# Shaping an antibody Fv to a CBS domain protein

The target, a CBS domain-containing protein from Streptosporangiaceae, presents a site of loops and short helical stretches where glutamates lie among arginines, prolines and exposed backbone. A binder has to satisfy these closely spaced polar groups while covering the nonpolar surface between them. All structures and binding effects here are computed, and none has been tested experimentally.

Target sequence: MLVREVMTAPVVTVPRTWTATQAVRLLCEKDITAAPVVDESGRMIGIVSEMDLLRGELEADPRAYLHFAAASDARPALEVEEVMTPNVKTVREDTDVLELVELLVTMGMKSVPVVRGDELVGIVSRRDLMRMLAAGGDDADQ

Starting Fv: VH: EVKLQESGPSLVKPSQTLSLTCSVTGDSVTTSSWSWIRQFPGNRLEYMGFVSKDGSTYYNPSLKSRISITRDTSKNQYYLDLNSVTTEDTAVYYCANRFLEYWGQGTTVTVSS VL: DIELTQSPATLSVTPGNSVSISCRASQSGSGSNASLYVFWYQQKSHESPRLLIKYLNELESGIPSRFSGSGSGTDFTLSINSVETEDLAVYFCQQRVLRRTTFGGGTKLEIK

A model of the two together, with the target as the first chain:
Amino acid sequence: MLVREVMTAPVVTVPRTWTATQAVRLLCEKDITAAPVVDESGRMIGIVSEMDLLRGELEADPRAYLHFAAASDARPALEVEEVMTPNVKTVREDTDVLELVELLVTMGMKSVPVVRGDELVGIVSRRDLMRMLAAGGDDADQ
Amino acid sequence: EVKLQESGPSLVKPSQTLSLTCSVTGDSVTTSSWSWIRQFPGNRLEYMGFVSKDGSTYYNPSLKSRISITRDTSKNQYYLDLNSVTTEDTAVYYCANRFLEYWGQGTTVTVSS
Amino acid sequence: DIELTQSPATLSVTPGNSVSISCRASQSGSGSNASLYVFWYQQKSHESPRLLIKYLNELESGIPSRFSGSGSGTDFTLSINSVETEDLAVYFCQQRVLRRTTFGGGTKLEIK
């Protein structure tokens, strides 16, 4: 079974120039937990997750909970490039799913971007693997 | 493709305000965030601050009472003002994008009577 | 607040030999990703700094593969394998912790 058979495509991405707030809205709108961050040429430079966005907000200004209006007026919005996880491992679309399981389960990655050459073509989450396993369980005879 | 060019006086007297301009080509001052950095004699670099794409600013705490970074969207320029300078502010001043990928050539400013 | 200490301050090397430059943060940055927000710059005489390594270990486009970055926690390293004469420069580490940016003191690489 190949990665392209379980991946989500097309991939939802976040431009590097977006604010963390814009990224939060996109993740919520699409009901996803992470998205690749891309530069002006569409090249992936990182991945941003819900946890990255939450940690970034709290660590940037822990007092924000106490002084929302004043803190917001005084400081720049966080950009996704300030909070994302760089150095993202990828897999090819024609890779065996077993390699994907190592990245998602053993190494603890939340999502793995899928590439064809340098082109981002999909993404796979642990949820995609769970859906695959659930479908295979239904097809237990024959 | 993105080019940054510093301009301003090369000599400023103590207690005056140092004012520099960065002209940006190949990008817009409203779609990205833009920084000022300075380099002292002896090579030490100091990050001074940035103006965000929404116009808000962040300043190095060591400079916060003296520094102002502003922009003019119609000219596609952003500016550094450093108040109450002393000879210790003598440095090469660079403009750069927020994440320091593109740097200007730098402009030398000497603070002297 | 975080200070970056580079060592050594000056290196002399014969072309073809390899060198390493150390950068140490005085404490861990806030955030789980702080050790990945490490950057290395090369500055040749009369030039502005040039980005070499981004995000700890990613080579910037157009930079020779003899340059590499590594590290974890508070300890970071720039390695130059088989130094060439054009590598004569001052090298700076830089760490970004959210909005804050800090540079190391620099390392002069001299060619024998």
């Amino acid at each position: 079974m190949l990665v392209r058979e379980v991946m989500t495509a097309p991939v939802v991405t976040v431009p590097r120039t977006w604010t963390a707030t814009q990224a939060v809205r996109l993740l919520c709108e699409k009901d996803i937990t992470a998205a690749p961050v891309v530069d002006e040429s569409g090249r992936m430079i990182g991945i941003v997750s819900e946890m990255d966005l939450l940690r970034g907000e709290l660590e940037a200004d822990p007092r924000a909970y106490l002084h929302f209006a004043a803190a917001s007026d005084a400081r720049p919005a966080l950009e996704v490039e300030e909070v994302m996880t760089p150095n993202v491992k990828t897999v090819r679309e024609d890779t065996d799913v077993l390699e994907l399981v190592e990245l998602l389960v053993t190494m603890g990655m939340k999502s793995v971007p899928v590439v064809r050459g340098d082109e981002l073509v999909g993404i796979v989450s642990r949820r995609d693997l769970m859906r695959m396993l659930a479908a295979g369980g239904d097809d237990a005879d024959q | 493709e993105v080019k940054l060019q510093e301009s301003g006086p090369s000599l400023v007297k103590p207690s005056q305000t140092l004012s520099l301009t960065c002209s940006v080509t190949g990008d817009s001052v409203t779609t990205s965030s833009w920084s000022w950095i300075r380099q002292f004699p002896g090579n030490r670099l100091e990050y001074m601050g940035f103006v965000s794409k929404d116009g808000s600013t962040y300043y190095n705490p060591s400079l916060k009472s003296r520094i102002s970074i502003t922009r003019d969207t119609s000219k596609n320029q952003y500016y550094l003002d450093l108040n109450s300078v002393t000879t210790e502010d003598t440095a090469v001043y660079y403009c750069a994008n927020r994440f320091l990928e593109y740097w200007g050539q730098g402009t030398t400013v000497t603070v002297s009577s | 607040d975080i200070e970056l200490t580079q060592s050594p301050a000056t290196l002399s090397v014969t072309p073809g030999n390899s060198v390493s430059i150390s950068c140490r943060a005085s404490q861990s940055g806030s955030g789980s990703n702080a050790s990945l927000y490490v950057f290395w710059y090369q500055q040749k005489s009369h030039e502005s700094p040039r980005l070499l390594i981004k995000y700890l270990n990613e080579l910037e486009s157009g930079i020779p593969s003899r340059f590499s970055g590594s590290g974890s926690g508070t300890d970071f390293t720039l390695s130059i394998n088989s130094v060439e004469t054009e590598d004569l420069a001052v090298y700076f580490c830089q760490q970004r912790v959210l909005r804050r940016t800090t540079f190391g003191g620099g390392t002069k690489l001299e060619i024998k």

Binder residues are marked HC (heavy chain) or LC (light chain), and unmarked residues belong to the target. Numbering runs sequentially along each chain. Each step mutates the reference, the best design so far.

## Step 1: HC 57

HC threonine 57, in CDR-H2, only grazes Pro76 and is changed to valine. In this variant, binding is predicted to be about as strong as in the reference, which stays in place.

Valine brushes Ala74 and Pro76, and LC Asn33 picks up a hydrogen bond to Asp52. The threonine hydroxyl seems to contribute little at this edge.

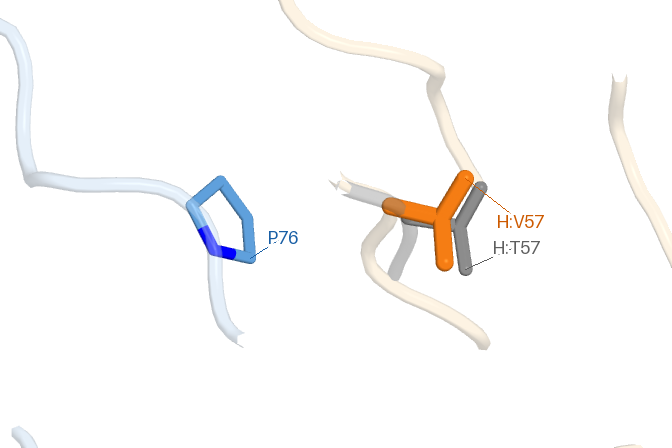
HC threonine 57 to valine beside Pro76, with the old side chain gray, the new one orange and target residues blue. Here and below, any dashes link polar atoms that lie close in one sampled model; a bond that most other predictions lack is treated as absent in the text.

## Step 2: HC 50, LC 36 and 99

The mutations are HC phenylalanine 50 to tyrosine, LC leucine 36 to arginine and LC arginine 99 to serine. The old residues rest on Pro76, Pro86 and Leu78 respectively, and LC Arg99 also hydrogen-bonds to the Pro76 backbone. The binding outlook is likely negative, so the set is dropped.

LC Arg36 keeps Pro86 and bonds to its backbone, but HC Tyr50 and LC Ser99 make only glancing contacts. A looser hold on the Pro76 loop may explain the result.

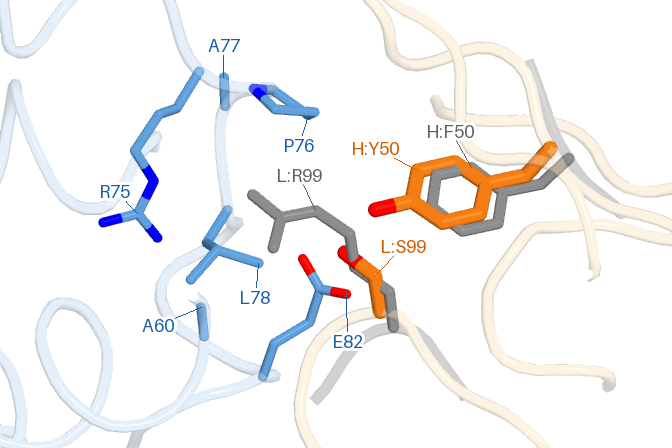
LC arginine 99 to serine and HC phenylalanine 50 to tyrosine near Pro76, Leu78 and Glu82.

## Step 3: HC 53 and 54, LC 33 and 57

This step changes HC lysine 53 to arginine, HC aspartate 54 to glutamate, LC asparagine 33 to lysine and LC asparagine 57 to phenylalanine. HC Lys53 touches Thr17, HC Asp54 has no lasting partner, LC Asn33 bonds to the Val83 and Met84 backbone, and LC Asn57 bonds to Asn87. The modeled complex holds about as tightly as the reference, and nothing is kept.

HC Arg53 adds a bond to Gln22. LC Lys33 trades its backbone bonds for a salt bridge to Asp52, close to the like-charged Arg55, and LC Phe57 merely leans on Asn87. Gains and losses plausibly cancel.

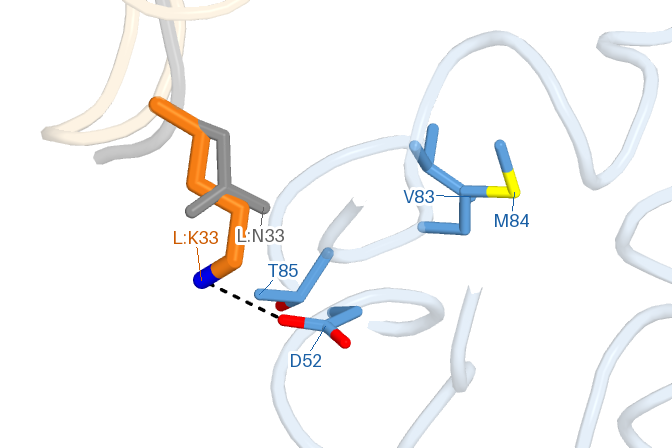
LC asparagine 33 to lysine near Asp52, Val83, Met84 and Thr85.

## Step 4: LC 31

LC glycine 31, in CDR-L1, hydrogen-bonds to Glu59 through its backbone and is changed to phenylalanine. Relative to the reference, the mutation is predicted to favor complex formation, and it is carried forward.

The backbone bond survives, and the ring settles against Glu59 and Val83. It probably buries surface that glycine leaves uncovered.

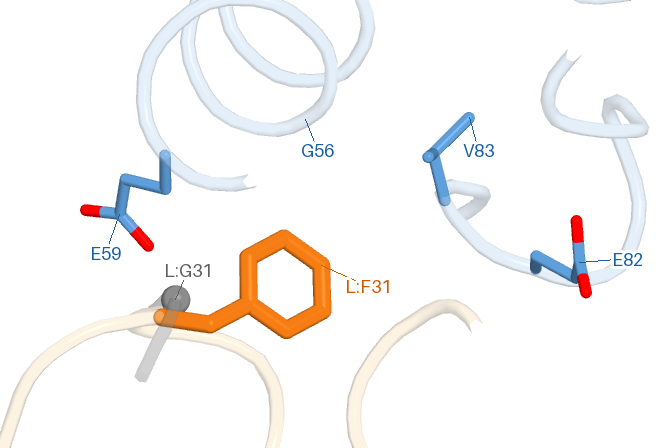
LC glycine 31 to phenylalanine near Glu59 and Val83.

## Step 5: LC 30, 33 and 37

CDR-L1 receives LC serine 30 to glutamine, LC asparagine 33 to tyrosine and LC tyrosine 37 to valine. LC Ser30 skims Glu59, LC Asn33 bonds to the Val83 backbone, and LC Tyr37 bonds to the backbone from Glu82 to Met84. The result is a far looser predicted binder and is set aside.

The model finds no reliable binding arrangement, so new contacts cannot be read. Valine cannot make the tyrosine's hydrogen bonds, a possible but unisolated cause.

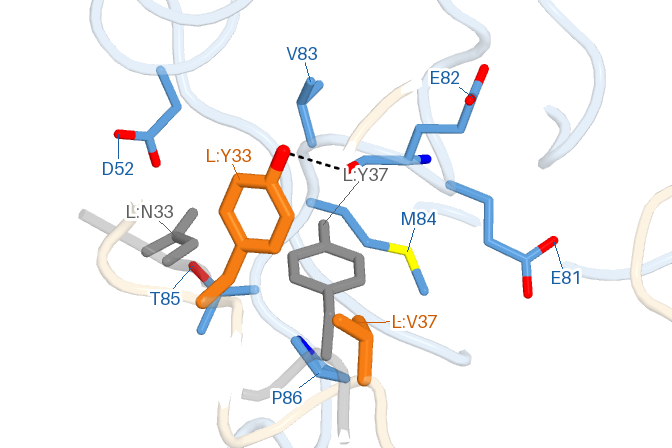
LC asparagine 33 to tyrosine and LC tyrosine 37 to valine beside Glu82, Val83 and Met84.

## Step 6: HC 101, LC 31 and 33

Here the mutations are HC glutamate 101 to arginine, LC phenylalanine 31 to tyrosine and LC asparagine 33 to aspartate. The old residues respectively form a salt bridge with Arg16, cover Glu59 and Val83, and bond to the Val83 backbone. Predicted binding gets much worse, and the reference stands.

LC Tyr31 gains contacts, but HC Arg101 loses Arg16 and LC Asp33 sits near Asp52. Both new charges match nearby target charges, which probably outweighs any benefit from the tyrosine.

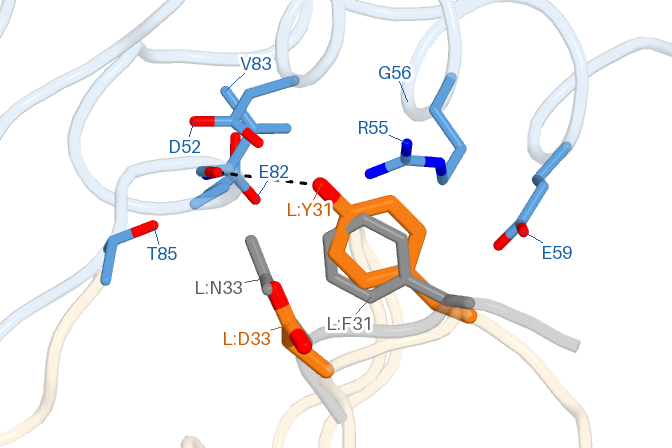
LC phenylalanine 31 to tyrosine and LC asparagine 33 to aspartate near Asp52, Arg55, Glu59 and Val83.

## Step 7: HC 101, LC 33 and 36

HC glutamate 101 to lysine comes with LC asparagine 33 to tyrosine and LC leucine 36 to phenylalanine. The old partners are Arg16, the Val83 backbone and Pro86 respectively. In this variant, the predicted association is far weaker than in the reference, so it is discarded.

HC Lys101 finds no partner, LC Tyr33 lies against Arg55, and LC Phe36 covers Thr85 and Pro86. LC Phe31 loses Glu59, which pairs with LC Arg99 instead. The missing Arg16 bridge and a disturbed CDR-L1 could both contribute.

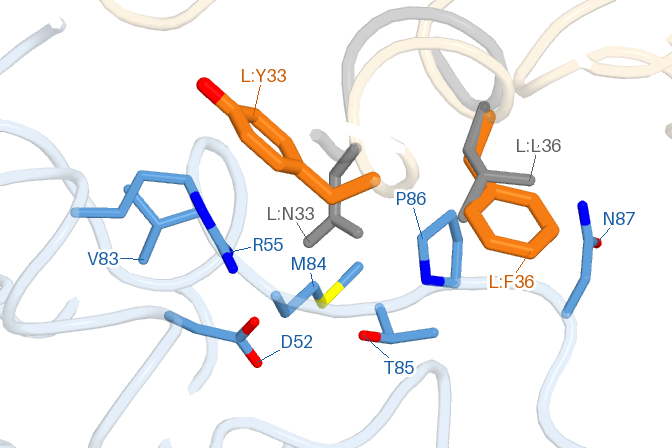
LC asparagine 33 to tyrosine and LC leucine 36 to phenylalanine near Arg55, Thr85 and Pro86.

## Step 8: HC 52

HC serine 52, which sits against Pro76 in CDR-H2, is changed to tryptophan. The predicted binding outlook is strongly negative, and serine stays.

The indole reaches Thr19, Ala77 and Glu79, but HC Phe50 loses Pro76 and LC Leu98 loses Leu78. Unlike the ring added at LC 31, this one appears to displace an existing fit.

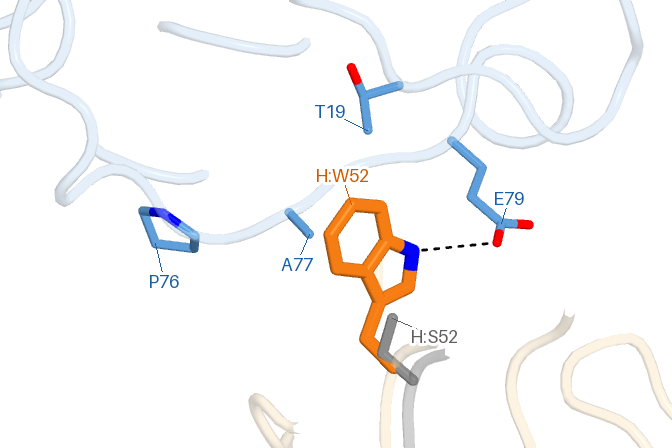
HC serine 52 to tryptophan near Thr19, Pro76, Ala77 and Glu79.

## Step 9: HC 31, 98 and 99

The mutations are HC threonine 31 to serine, HC arginine 98 to lysine and HC phenylalanine 99 to tyrosine. HC Thr31 makes no persistent contact. In CDR-H3, HC Arg98 pairs with Glu82 and HC Phe99 lies across Glu79, Glu81 and Glu82. The modeled complex binds more tightly than the reference, and all three are kept.

HC Lys98 bridges both Glu79 and Glu82, while HC Tyr99 hydrogen-bonds to Glu79 and contacts Arg16 and Glu81. LC Arg96 also gains a salt bridge to Glu81. Since HC Ser31 remains unengaged, better pairing of the glutamates is the likely explanation.

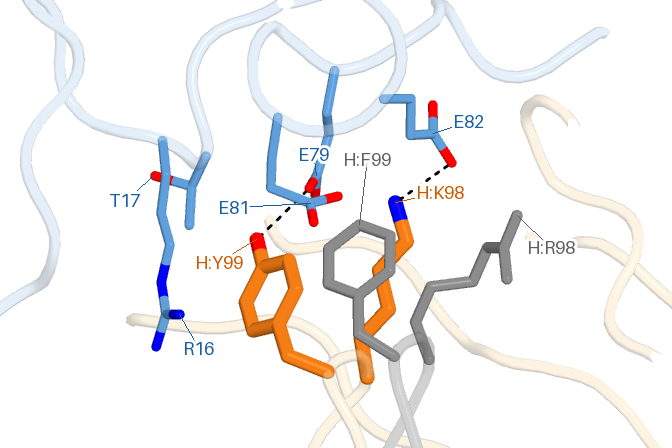
HC phenylalanine 99 to tyrosine and HC arginine 98 to lysine near Arg16, Glu79, Glu81 and Glu82.

## Step 10: HC 56 and 99, LC 31 and 36

This step combines HC serine 56 to methionine, HC tyrosine 99 to serine, LC phenylalanine 31 to arginine and LC leucine 36 to glutamate. HC Ser56 is now unengaged, HC Tyr99 spans Arg16, Glu79 and Glu81, and the LC pair touch Val83 and Pro86. Relative to the reference, the set is predicted to strongly disfavor complex formation and is dropped.

HC Met56 covers Ala74 through Pro76, LC Arg31 meets Glu59, and LC Glu36 stays on Pro86. HC Ser99 loses the Glu79 bond and scarcely reaches Arg16 or Glu81, making the missing ring a leading suspect.

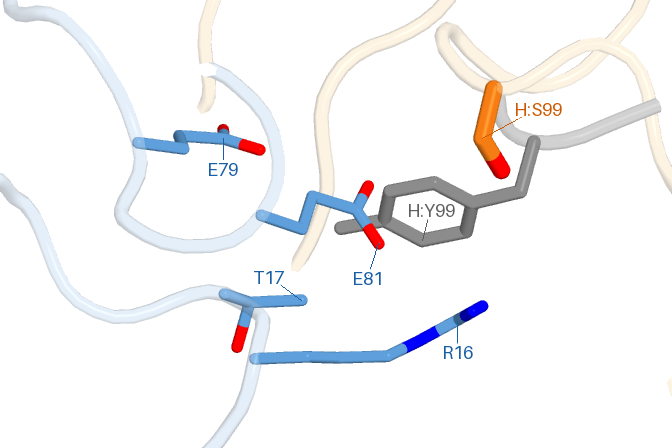
HC tyrosine 99 to serine near Arg16, Glu79 and Glu81.

## Step 11: HC 32, 57 and 101, LC 33

HC serine 32 to aspartate and HC threonine 57 to isoleucine alter residues without stable contacts. HC glutamate 101 to tyrosine and LC asparagine 33 to leucine alter the partners of Arg16 and the Met84 backbone. The result is a looser predicted binder, and the reference stands.

HC Asp32 takes over the Arg16 bridge and HC Tyr101 bonds to Glu81, but HC Tyr99 loses Arg16. LC Leu33 has no side-chain group for hydrogen bonding. These losses may outweigh the replacements.

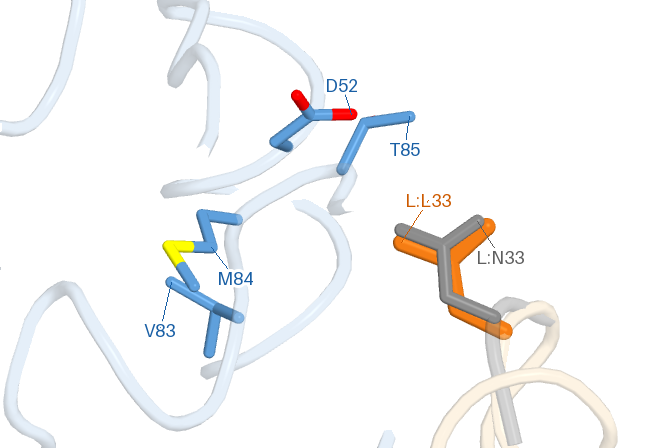
LC asparagine 33 to leucine near Val83, Met84 and Thr85.

## Step 12: HC 50 and 56, LC 55

The mutations are HC phenylalanine 50 to aspartate, HC serine 56 to asparagine and LC tyrosine 55 to arginine. HC Phe50 now just skims Glu82, and HC Ser56 is free. LC Tyr55, in CDR-L2, bonds to Glu81 and covers Met84 and Pro86. Predicted binding gets much worse, so none is kept.

LC Arg55 forms a salt bridge with Glu81 but approaches Arg16 and leaves Met84. HC Asn56 meets Ala77, while HC Asp50 finds no partner. The new bridge probably cannot repay the repulsion and the loss of both rings.

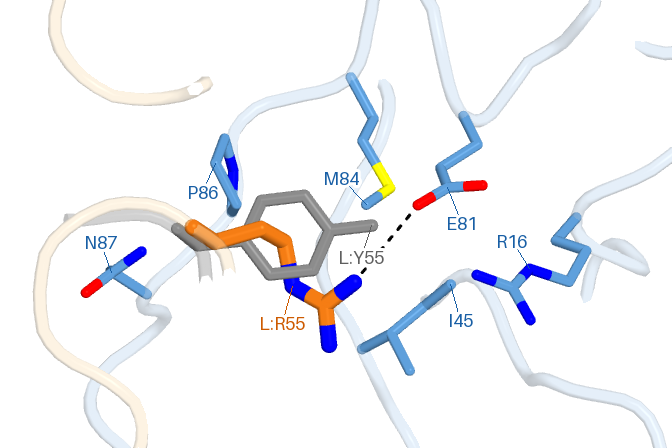
LC tyrosine 55 to arginine near Arg16, Glu81, Met84 and Pro86.

## Step 13: HC 56 and 98, LC 31 and 32

HC serine 56 to tyrosine and HC lysine 98 to tyrosine accompany LC phenylalanine 31 to tyrosine and LC serine 32 to arginine. HC Ser56 is free, HC Lys98 bridges Glu79 and Glu82, LC Phe31 touches Val83, and LC Ser32 grazes Arg55 and Glu59. In this variant, predicted binding is weaker than in the reference, which is retained.

LC Arg32 bridges Asp52 and Glu59 but crowds Arg55, and the tyrosines at HC 56 and LC 31 meet Pro76 and Glu59. HC Tyr98 offers only a hydrogen bond to Glu82, so losing the charge there is a plausible cost.

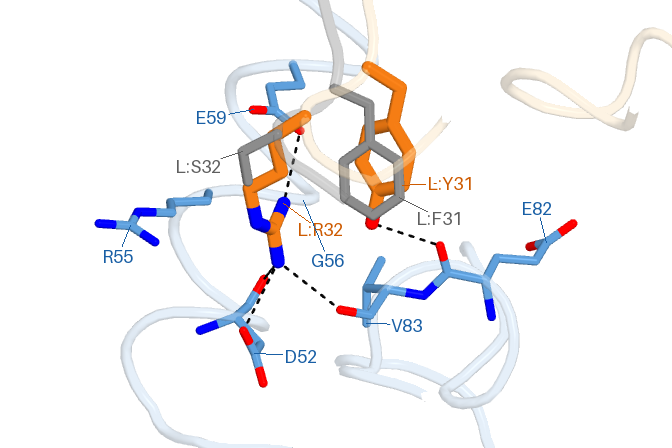
LC serine 32 to arginine and LC phenylalanine 31 to tyrosine near Asp52, Arg55, Glu59 and Glu82.

## Step 14: HC 53 and 57, LC 31

This set is HC lysine 53 to serine, HC threonine 57 to valine and LC phenylalanine 31 to arginine. HC Lys53 bonds to Thr17, HC Thr57 is unengaged, and LC Phe31 rests on Val83. The binding outlook is likely neutral, and the reference is unchanged.

HC Ser53 loses Thr17. LC Arg31 keeps Val83, bridges Glu59 and bonds to the Glu82 and Val83 backbone. Arginine seems tolerable here, suggesting that the predicted loss in step 10 arises largely elsewhere.

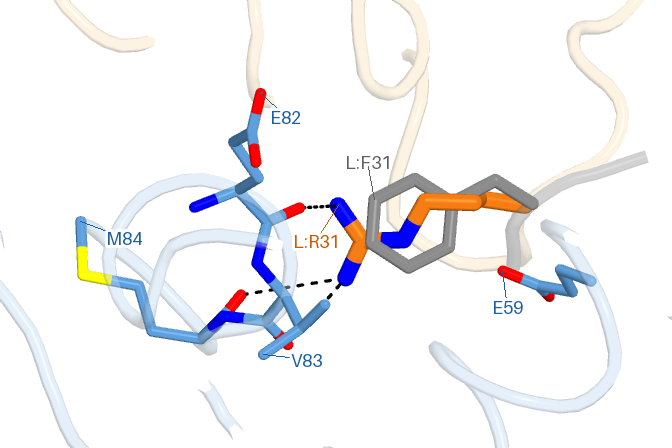
LC phenylalanine 31 to arginine near Glu59, Glu82 and Val83.

## Step 15: HC 32 and 57, LC 31 and 32

HC serine 32 to threonine and HC threonine 57 to alanine join LC phenylalanine 31 to tyrosine and LC serine 32 to proline. Neither HC residue has a lasting contact, LC Phe31 touches Val83, and LC Ser32 skims Arg55 and Glu59. The modeled complex binds more tightly than the reference, and all four are carried forward.

LC Tyr31 spans Arg55, Glu59 and Val83 and bonds to the Val83 backbone. LC Pro32 rests on Arg55 and may stiffen the loop. The new HC residues make only light contact, though HC Phe50 and HC Tyr58 regain Pro76. LC Tyr31 also appears in steps 6 and 13, so any benefit depends on the accompanying mutations.

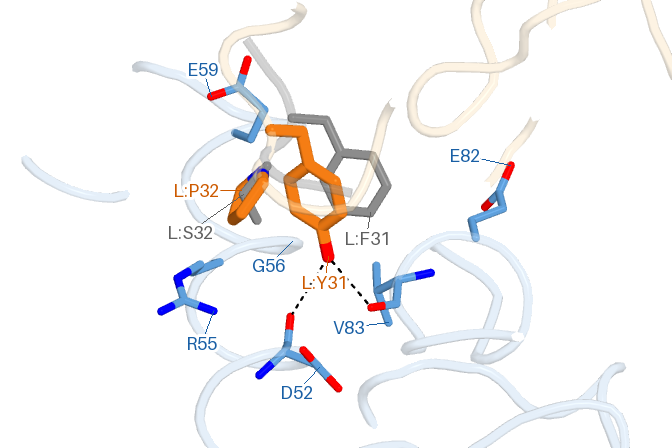
LC phenylalanine 31 to tyrosine and LC serine 32 to proline near Arg55, Glu59 and Val83.

## Step 16: HC 97, LC 36, 37 and 57

The mutations are HC asparagine 97 to leucine, LC leucine 36 to isoleucine, LC tyrosine 37 to aspartate and LC asparagine 57 to leucine. HC Asn97 grazes Arg16, LC Leu36 touches Pro86, LC Tyr37 bonds to the Glu81 and Met84 backbone, and LC Asn57 bonds to Asn87. Relative to the reference, the set is predicted to strongly disfavor complex formation and is discarded.

LC Ile36 keeps Pro86, but HC Leu97 is unengaged and LC Leu57 loses the Asn87 bond. LC Asp37 gives up the backbone bonds and brings a negative charge toward Glu82. As in step 5, removing the tyrosine is a likely contributor.

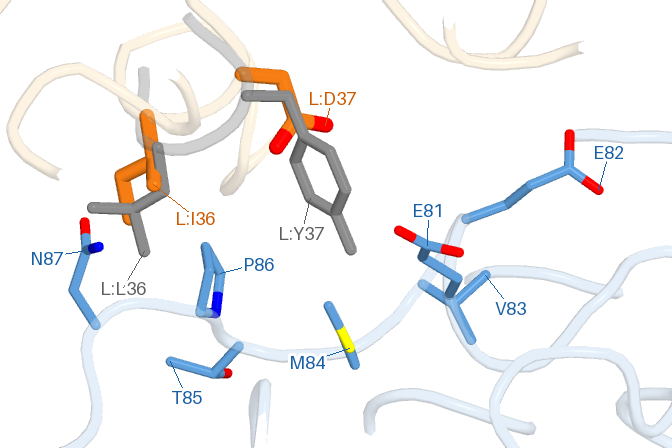
LC tyrosine 37 to aspartate and LC leucine 36 to isoleucine near Glu81, Glu82, Met84 and Pro86.

## What the predictions favor at this site

The best design comes from step 15 and is predicted to bind far better than the start, with a confidently modeled interface. Its mutated positions are HC Ser31, Thr32, Ala57, Lys98 and Tyr99, and LC Tyr31 and Pro32.

Final Fv: VH: EVKLQESGPSLVKPSQTLSLTCSVTGDSVTSTSWSWIRQFPGNRLEYMGFVSKDGSAYYNPSLKSRISITRDTSKNQYYLDLNSVTTEDTAVYYCANKYLEYWGQGTTVTVSS VL: DIELTQSPATLSVTPGNSVSISCRASQSGSYPNASLYVFWYQQKSHESPRLLIKYLNELESGIPSRFSGSGSGTDFTLSINSVETEDLAVYFCQQRVLRRTTFGGGTKLEIK

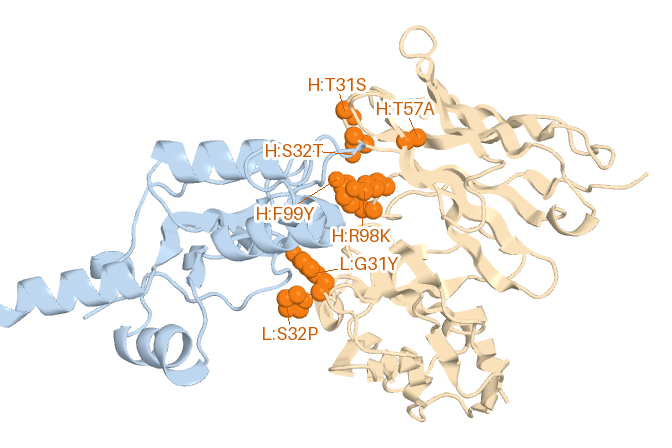
The final complex, with the target pale blue, the binder pale orange and side chains that differ from the start as orange spheres.

The predictions favor positive charges and hydrogen-bond donors around Glu79, Glu81 and Glu82, supplied by HC Lys98, HC Tyr99, LC Tyr55, LC Arg96 and LC Arg99. Neighboring Arg16 is best served by an acid at HC 101. The Glu81 to Met84 backbone suits the polar groups of LC Tyr37 and LC Asn33, and Pro86 suits nonpolar cover from LC Leu36. An aromatic ring at LC 31, against Glu59 and Val83, is the only gain isolated by a single mutation. Around Pro76, the models favor a small HC 52 alongside HC Phe50 and HC Tyr58, while HC 57 tolerates modest changes.

The clearest thing to avoid is tryptophan at HC 52. Evidence from combined mutations also argues against positive charge near Arg16, an acid at LC 33, loss of the charge at HC 98, and removal of the tyrosines at HC 99, LC 37 and LC 55.